Our target was signal peptidase I from Rossellomorea.

Target sequence: MLANQEAIHLISNVMKKHKWIDLLAQGTSMFPYIQDGDVCTFVTCSPAELQKGDTALYHTVQGKLVTHRFVKQQTINEDTFYIFKGDTNLGFDEPVGDQQIVGKLIYIKRRRRRISAESVRSILWSKAILLLPYLSQWLRSYLNSRDTVRN

Starting nanobody, numbered sequentially along the chain: EVQLVESGGGLVQAGGSLRLFCAASGFFVDNYPTAWLRQAPGKRREWVATISMTGFTKYADSVKDRFTISRDNAKNTVSLQMNSLKPEDTAIYFCARGKFLVSISDEDGFEYWGQGTQVTVSS

Folding the sequences together gives this model.
């Protein structure tokens, strides 16, 4: 994940000007939907129009970029927050403000294949991973075992 | 070495169509964003359309709904289908390869350029 204010500034400027960006995925929190090395396309979005199961790019107040799955809106003291979760994470992320949301995922390129976020497979996965918390646990256990073998 | 070669330009009547081709060598067209830009006489080069690494497409407002950018990975080419052409579309059209993190529509974001192909739209 990027932890650099310069990188966030660059990405925000690109999104303001062009309304889309391609970014290289790093990490395992959205495995197997998004894999390390995938190229992801994000477009600008109205945060209020996010649907449960959409994947979005947001930045933390500490200057990190996160790509996680949208779960729900939550109102706290008349302010609206957006709750996200990584597919392999057991818990929710800290609440996200609307100004932190950079864009919504629409395409993933893996090697020579294109995966649409609107495809039937993507929608079914988004429903399964949010409805079945045990699936997130299994994926994390698999990844921990896989990474131990690779060491 | 990276090379881009445009073809398909020519003279066409207003309302007509042309298809431009950009043949790429030295890289795979789906591993970088590719754009078409154009330069009319006496004017700055302006961005026309981009196709991203994932195949996402974006167009300048002046050509939206008339032009279509596409990519053929097997032939390693990018093309621009231009329909309903207007005299204002008269320009030299350039194919350019962008840097990795690309949605840049300014010419500063492109590292490699073709020689260009002339499109002339008569009244």
């Amino acid at each position: 994940m990027l932890a650099n204010q310069e990188a966030i500034h660059l990405i925000s400027n690109v999104m303001k000007k062009h309304k889309w960006i391609d970014l290289l995925a790093q990490g395992t929190s959205m495995f197997p939907y998004i894999q390390d090395g995938d190229v992801c396309t994000f477009v600008t979005c109205s945060p209020a129009e996010l649907q449960k199961g959409d994947t979005a790019l947001y930045h933390t107040v500490q200057g990190k970029l996160v790509t996680h799955r949208f779960v729900k809106q939550q109102t706290i003291n008349e302010d609206t927050f957006y709750i996200f979760k990584g597919d392999t994470n057991l818990g929710f992320d800290e609440p996200v403000g609307d100004q932190q949301i950079v864009g919504k995922l629409i395409y993933i390129k893996r090697r020579r294949r294109r995966i649409s976020a609107e495809s039937v497979r993507s929608i079914l996965w988004s429903k399964a991973i949010l409805l079945l918390p045990y699936l997130s646990q299994w994926l994390r256990s698999y990844l921990n075992s896989r990474d131990t073998v690779r060491n | 070495e990276v090379q881009l070669v445009e073809s398909g330009g020519g003279l066409v009547q207003a309302g007509g169509s042309l298809r431009l081709f950009c043949a790429a060598s030295g890289f795979f067209v789906d591993n970088y964003p590719t754009a078409w830009l154009r330069q009319a006489p006496g004017k700055r080069r302006e961005w026309v359309a981009t196709i991203s690494m994932t195949g996402f497409t974006k167009y300048a407002d002046s050509v939206k709904d008339r032009f279509t950018i596409s990519r053929d990975n097997a032939k390693n080419t990018v093309s621009l289908q231009m329909n309903s052409l207007k005299p204002e579309d008269t320009a030299i059209y350039f194919c350019a390869r962008g840097k990795f993190l690309v949605s840049i529509s300014d010419e500063d974001g492109f590292e490699y350029w073709g020689q260009g192909t002339q499109v002339t739209v008569s009244s």

Every structure and binding outcome here was computed, and none was measured.

## Mutant 1

On a quick pass, M53I+L101F+S103G seemed neutral for predicted binding. In the binder's CDR2, isoleucine kept methionine's backbone hydrogen bond to target D22 and its contact with V39, and also reached target K109. In CDR3, phenylalanine lay against target L23 as leucine had, while glycine loosened the contact with target H18. The starting design remained the parent sequence.

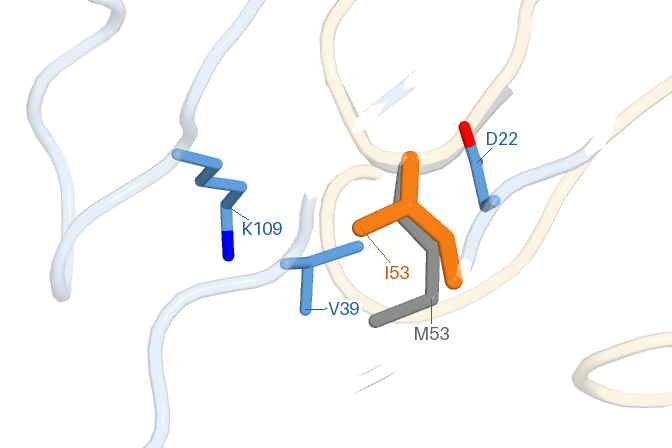
M53I beside target D22, V39 and K109, with the old side chain gray, the new one orange and target residues blue. Throughout, dashed lines are the polar contacts of just the one model drawn; a bond that most other predictions lack is treated as absent in the text.

## Mutant 2

My read on V102G+S105E was a probable gain in predicted affinity. In CDR3, S105 had only grazed target K17 and H18, whereas the longer glutamate rested against H18 and hydrogen-bonded to it. G102 brushed target V14, and binder K58 gained a hydrogen bond to the target's H18 backbone. Those polar contacts may explain the gain, though neither substitution was tested alone. Both were carried forward.

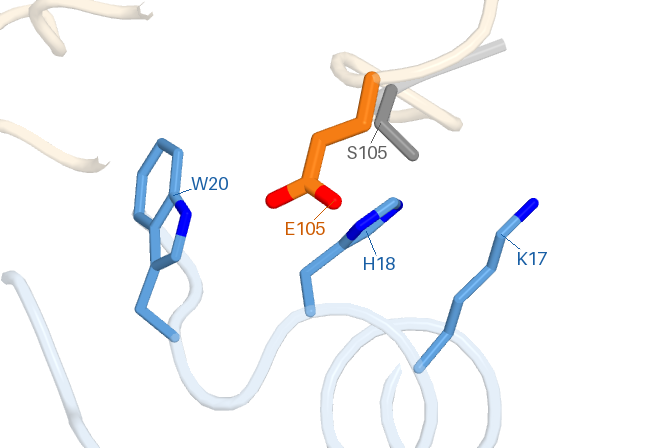
S105E beside target K17, H18 and W20.

## Mutant 3

Relative to the parent sequence, T50F+T54Y made the predicted interaction much weaker. In CDR2, T50 had touched target W20, while T54 nestled among target V39, T41, Y107 and K109, hydrogen-bonding to T41. The mutant could not be placed reliably, and I suspect aromatic rings were too bulky for one or both sites.

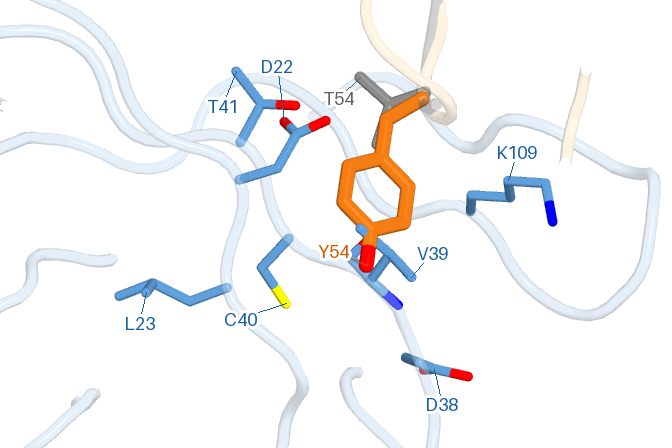
T54Y laid onto the earlier pose, near target D22, V39, T41 and K109.

## Mutant 4

In terms of modelled binding, D30G+T54F made the binder far inferior to the parent sequence. In CDR1, D30 had formed salt bridges with target K109 and R112, which glycine cannot make. Phenylalanine at binder position 54 added bulk and removed the hydroxyl suited to target T41. No trustworthy pose emerged, and either change could have been responsible.

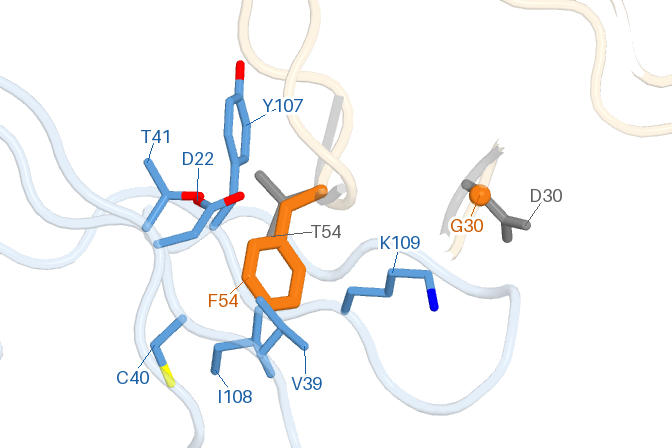
D30G+T54F laid onto the earlier pose, near target V39, T41, Y107 and K109.

## Mutant 5

The predicted consequence of S103G+G109D was roughly preserved binding. In CDR3, S103 had only skimmed target H18, and glycine made a backbone hydrogen bond there instead. Binder position 109 went from no steady contact to a faint one with the same histidine. Apparently there was little to lose here, and the parent sequence stayed.

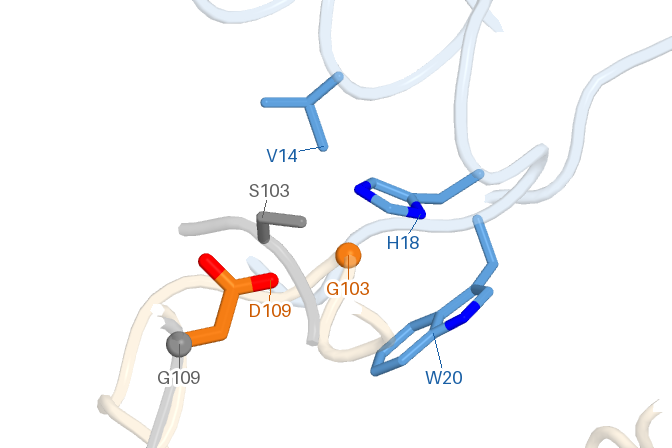
S103G+G109D near target V14, H18 and W20, with the old binder laid onto the new pose.

## Mutant 6

The F56M+G109D mutant's computed affinity rose above that of the parent sequence. In CDR2, flexible methionine kept phenylalanine's contacts with target W20, T41, I106 and Y107 but lost V43. Binder D109 made no lasting contact.

Elsewhere, binder T54 gained hydrogen bonds to target D22 and R114, while binder M53 and K58 lost theirs to the target. These trades offered no clear explanation for the gain. Both substitutions entered the parent sequence.

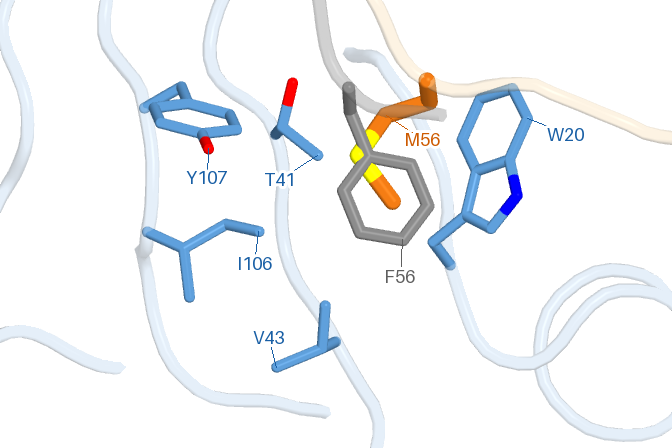
F56M among target W20, T41, V43, I106 and Y107.

## Mutant 7

At a glance, S52R+T54H seemed to hurt predicted binding badly. Both small CDR2 residues had hydrogen-bonded to target D22, with S52 also touching target W20 and T54 bonding to target T41. Arginine might look like a good partner for an aspartate, but no dependable pose was found, perhaps because the larger side chains lacked room.

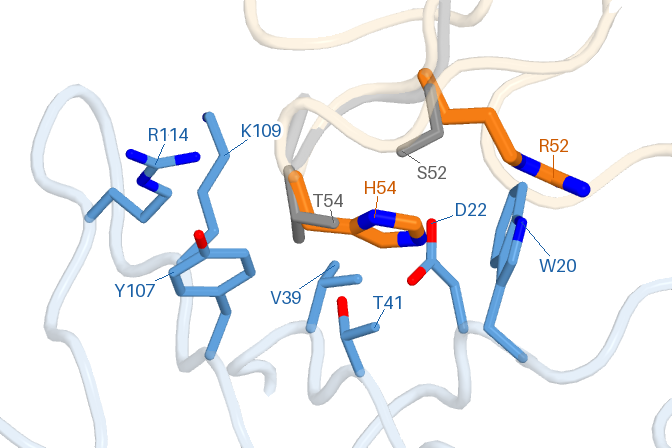
S52R+T54H laid onto the earlier pose, near target W20, D22, V39 and T41.

## Mutant 8

I read D30Y+L101H as a large loss in predicted affinity. Binder D30 had paired with target K109 and R112, and binder L101 had leaned on target D22, L23, L24 and V39. The mutant's placement was uncertain. Plausible costs were losing the negative charge and putting a polar ring against a mostly hydrophobic patch.

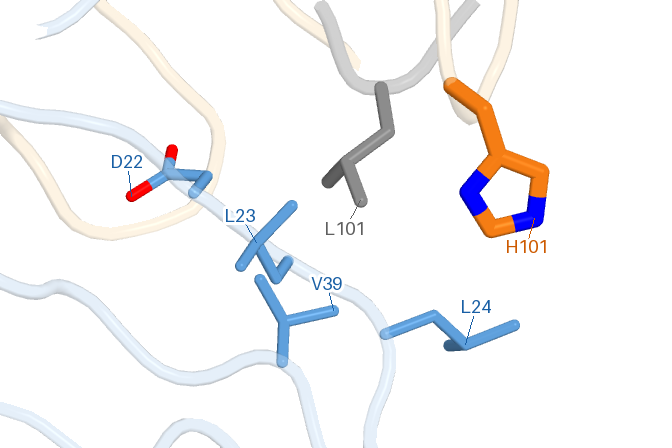
L101H laid onto the earlier pose, near target D22, L23, L24 and V39.

## Mutant 9

Compared with the parent sequence, F28T+M56F+I104A made the modelled interaction much stronger. The ring at binder position 56 reached target V43 again. The smaller T28 in CDR1 eased away from target R112, and A104 in CDR3 kept only a trace of isoleucine's contact with target H18 and W20.

Meanwhile, binder T50 met target W20, M53 regained its backbone bond to target D22, and T54 returned to target Y107, although D30 lost its salt bridge to target K109. Trimming side chains may have let the loops settle, but I could not credit any single substitution. All three were carried forward.

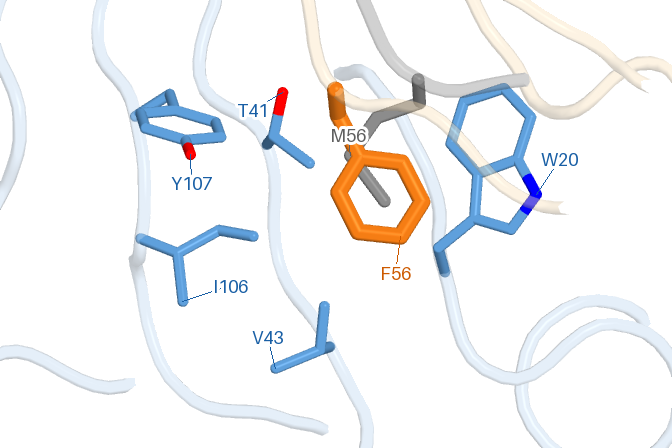
M56F among target W20, T41, V43, I106 and Y107.

## Mutant 10

For predicted binding, D30Y+F56Y+G102R left the binder far inferior to the parent sequence. Y30 still touched target K109 and R112 but could not form a salt bridge, and Y56 kept phenylalanine's neighbours. Binder G102 had made a backbone-to-backbone hydrogen bond with target D22, which disappeared with arginine. Glycine may have allowed a close approach that a long side chain prevented.

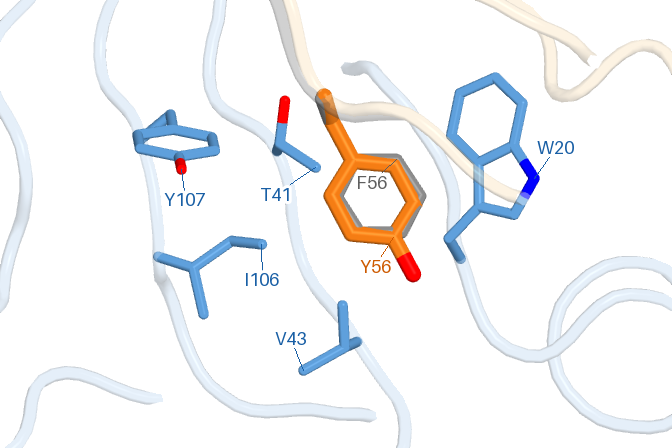
F56Y among target W20, T41, V43, I106 and Y107.

## Mutant 11

The computed consequence of D30Q+N31Q+G55E was greatly weakened binding. The CDR1 glutamines lost D30's salt bridge to target R112 and N31's hydrogen bond to target K109. In CDR2, E55 merely brushed target R114, as glycine had, so the new charge apparently offered no compensation. Binder R71 also came near target K109, a potentially repulsive pairing.

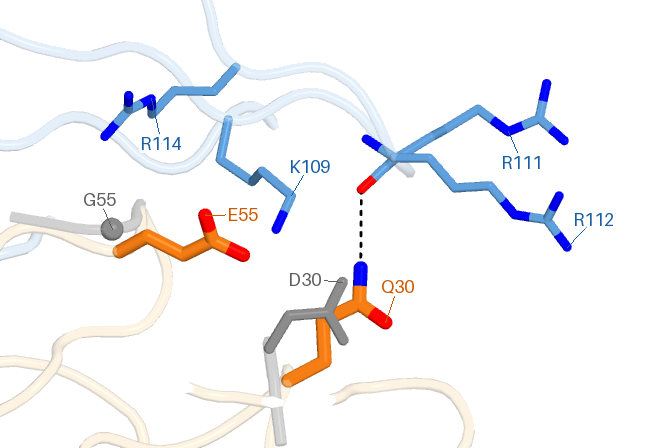
D30Q+G55E near target K109, R111, R112 and R114.

## Mutant 12

The T54E+D106S mutant's expected affinity sank far below that of the parent sequence. Glutamate put a charge into threonine's snug, partly hydrophobic site by target V39 and Y107. In CDR3, serine removed the carboxylate that had salt-bridged to target K17 and hydrogen-bonded to H18. Either could have mattered, and there was no reliable pose to inspect.

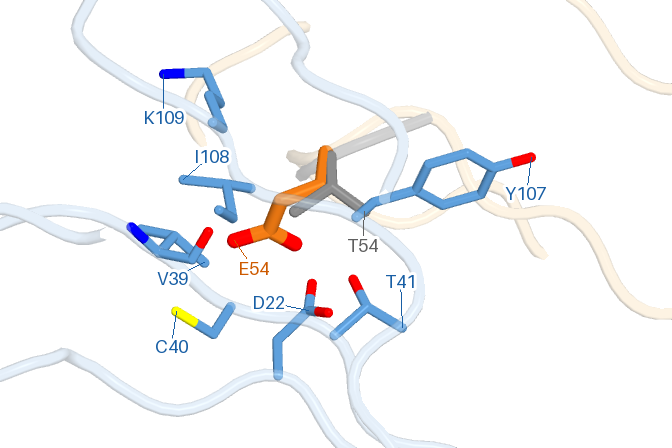
T54E laid onto the earlier pose, near target D22, V39, T41 and Y107.

## Mutant 13

On a quick look, F100P+S103G+E105L seemed to hurt modelled binding severely. Binder position 100 had no steady contact before or after, though proline could have reshaped CDR3. By now, binder S103 hydrogen-bonded to target H18 and W20, including W20's backbone, and glycine lost those bonds. L105 touched target V14 and H18 but gave up glutamate's bond to W20. Hydrophobic contact was apparently a poor replacement for this polar network.

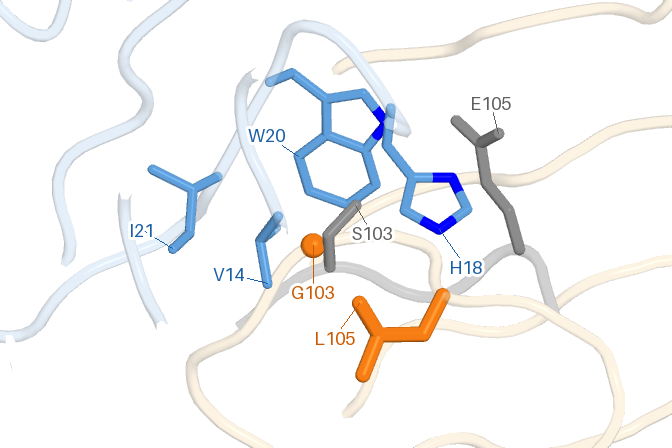
S103G+E105L near target V14, H18, W20 and I21.

## Mutant 14

My reading of G102K+E105H was a steep drop in computed affinity. K102 lost glycine's backbone bond to target D22, as arginine had earlier. H105 stayed against target H18 but no longer bonded to W20. Binder S103 and D106 also lost hydrogen bonds, suggesting that the disturbance spread along CDR3.

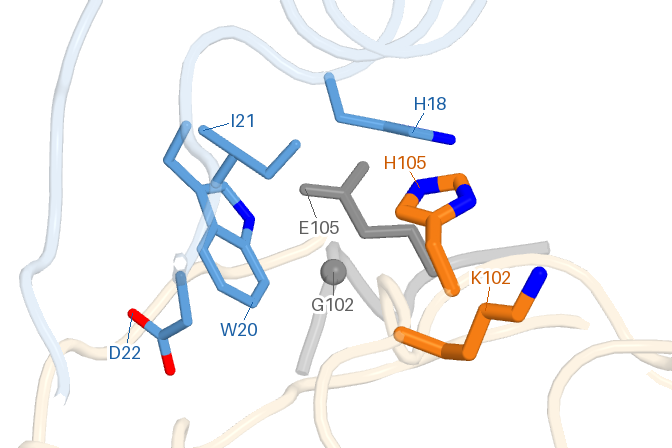
G102K+E105H near target H18, W20, I21 and D22.

## Mutant 15

Against the parent sequence, M53I+S103G made the predicted interaction weaker. I53 again kept the backbone bond to target D22 and the contact with V39. G103, however, lost serine's bonds to target H18 and W20, and neighbouring binder residues L101 and G102 lost contacts too.

Both substitutions had appeared in the neutral first mutant, when S103 made no hydrogen bonds to the target. I inferred that removing this serine became costly once it was more fully engaged.

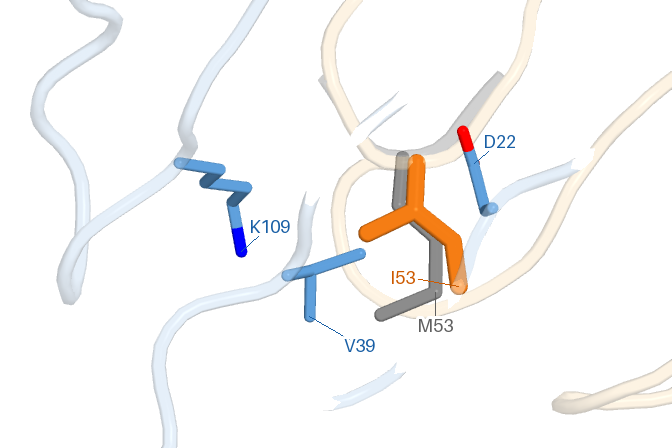
M53I beside target D22, V39 and K109.

## Mutant 16

In terms of expected binding, L101I+E105D made the binder far inferior to the parent sequence. Isoleucine, which branches nearer the backbone, kept target L23 but lost L24 and V39. The shorter D105 still touched target H18 and bonded to W20, yet binder S103 lost its bond to target H18, and binder D30 its salt bridge to target R112. Shape and reach seemed to matter even with the chemistry conserved.

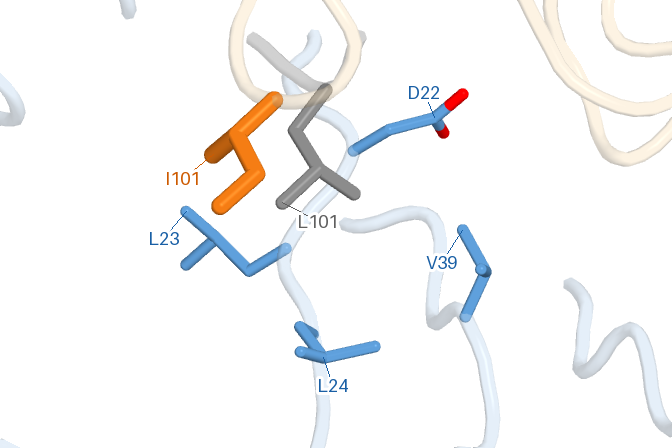
L101I beside target D22, L23, L24 and V39.

## Mutant 17

The modelled consequence of S52N+M53R was sharply weakened binding. N52 retained serine's contacts and added a hydrogen bond to target T41. R53 stayed against target V39, but its backbone bond went to target K109 instead of D22. Binder N31 lost its bond to target K109, and T54 left target V39. Despite some new contacts, the larger residues may have shifted CDR2 unfavorably.

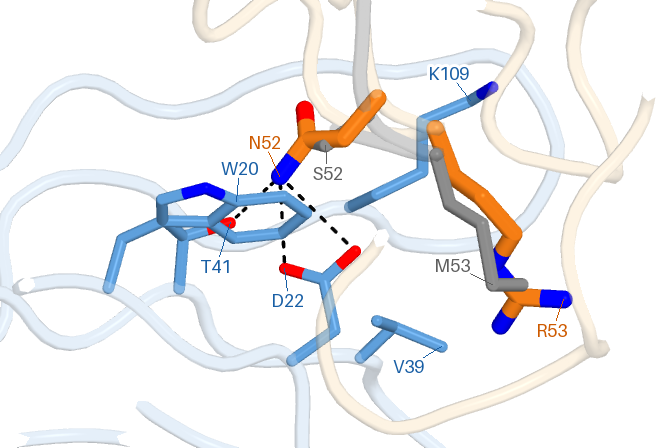
S52N+M53R near target W20, D22, V39, T41 and K109.

## Mutant 18

The S52I+L101I mutant's predicted affinity fell far below that of the parent sequence. At binder position 52, isoleucine added bulk beside target W20 and offered no hydroxyl for target D22. At 101, it may again have fitted the target's L23, L24 and V39 patch less well than leucine. Without a credible pose, both explanations remained tentative.

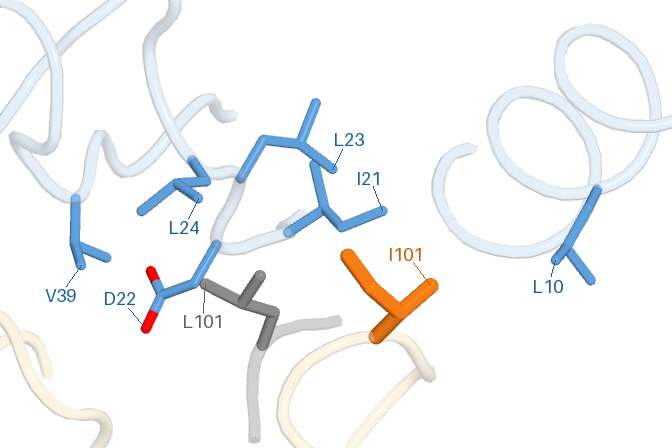
L101I laid onto the earlier pose, near target D22, L23, L24 and V39.

## What this target wanted

The best design overall was mutant 9, predicted to bind far better than the start. It carried F28T+V102G+I104A+S105E+G109D, with position 56 back at phenylalanine.

Final sequence: EVQLVESGGGLVQAGGSLRLFCAASGFTVDNYPTAWLRQAPGKRREWVATISMTGFTKYADSVKDRFTISRDNAKNTVSLQMNSLKPEDTAIYFCARGKFLGSAEDEDDFEYWGQGTQVTVSS

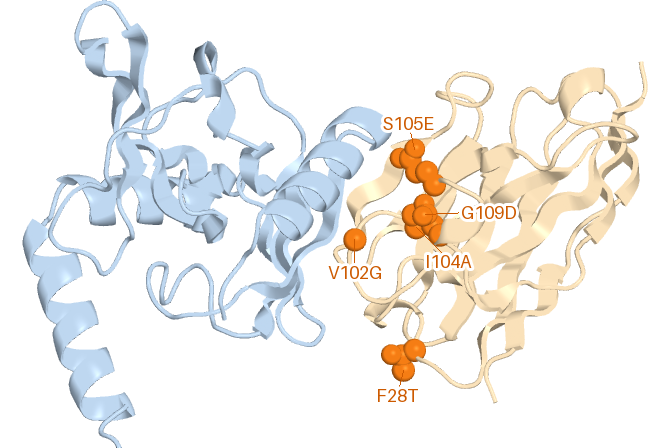
The whole final complex, with the target pale blue, the binder pale orange and side chains that differ from the start as orange spheres.

In CDR1, the predictions favored an acidic D30 and a short polar N31 facing target R112 and K109. In CDR2, they favored small hydroxyl-bearing residues: T50 against target W20, S52 bonding to target D22, and T54 bonding to target T41. Binder M53 supplied a backbone bond to target D22, while a hydrophobic residue at 56 covered target W20, I106 and Y107. The best design used phenylalanine there, though methionine also appeared in an improved mutant.

In CDR3, they favored leucine at 101 against target L23, L24 and V39, and glycine at 102 beside the target's D22 backbone. Binder S103, E105 and D106 then formed a polar network with target K17, H18 and W20.

The predictions disfavored mutants with larger residues at binder positions 52 and 54, long basic residues at 102, or no negative charge at 30, as well as those that broke the established CDR3 network. Because substitutions always came in groups, these preferences were inferences, but together they pointed to compact side chains where the chains approached closely, hydrophobic ones on the nonpolar patches, and acidic ones facing the target's basic residues.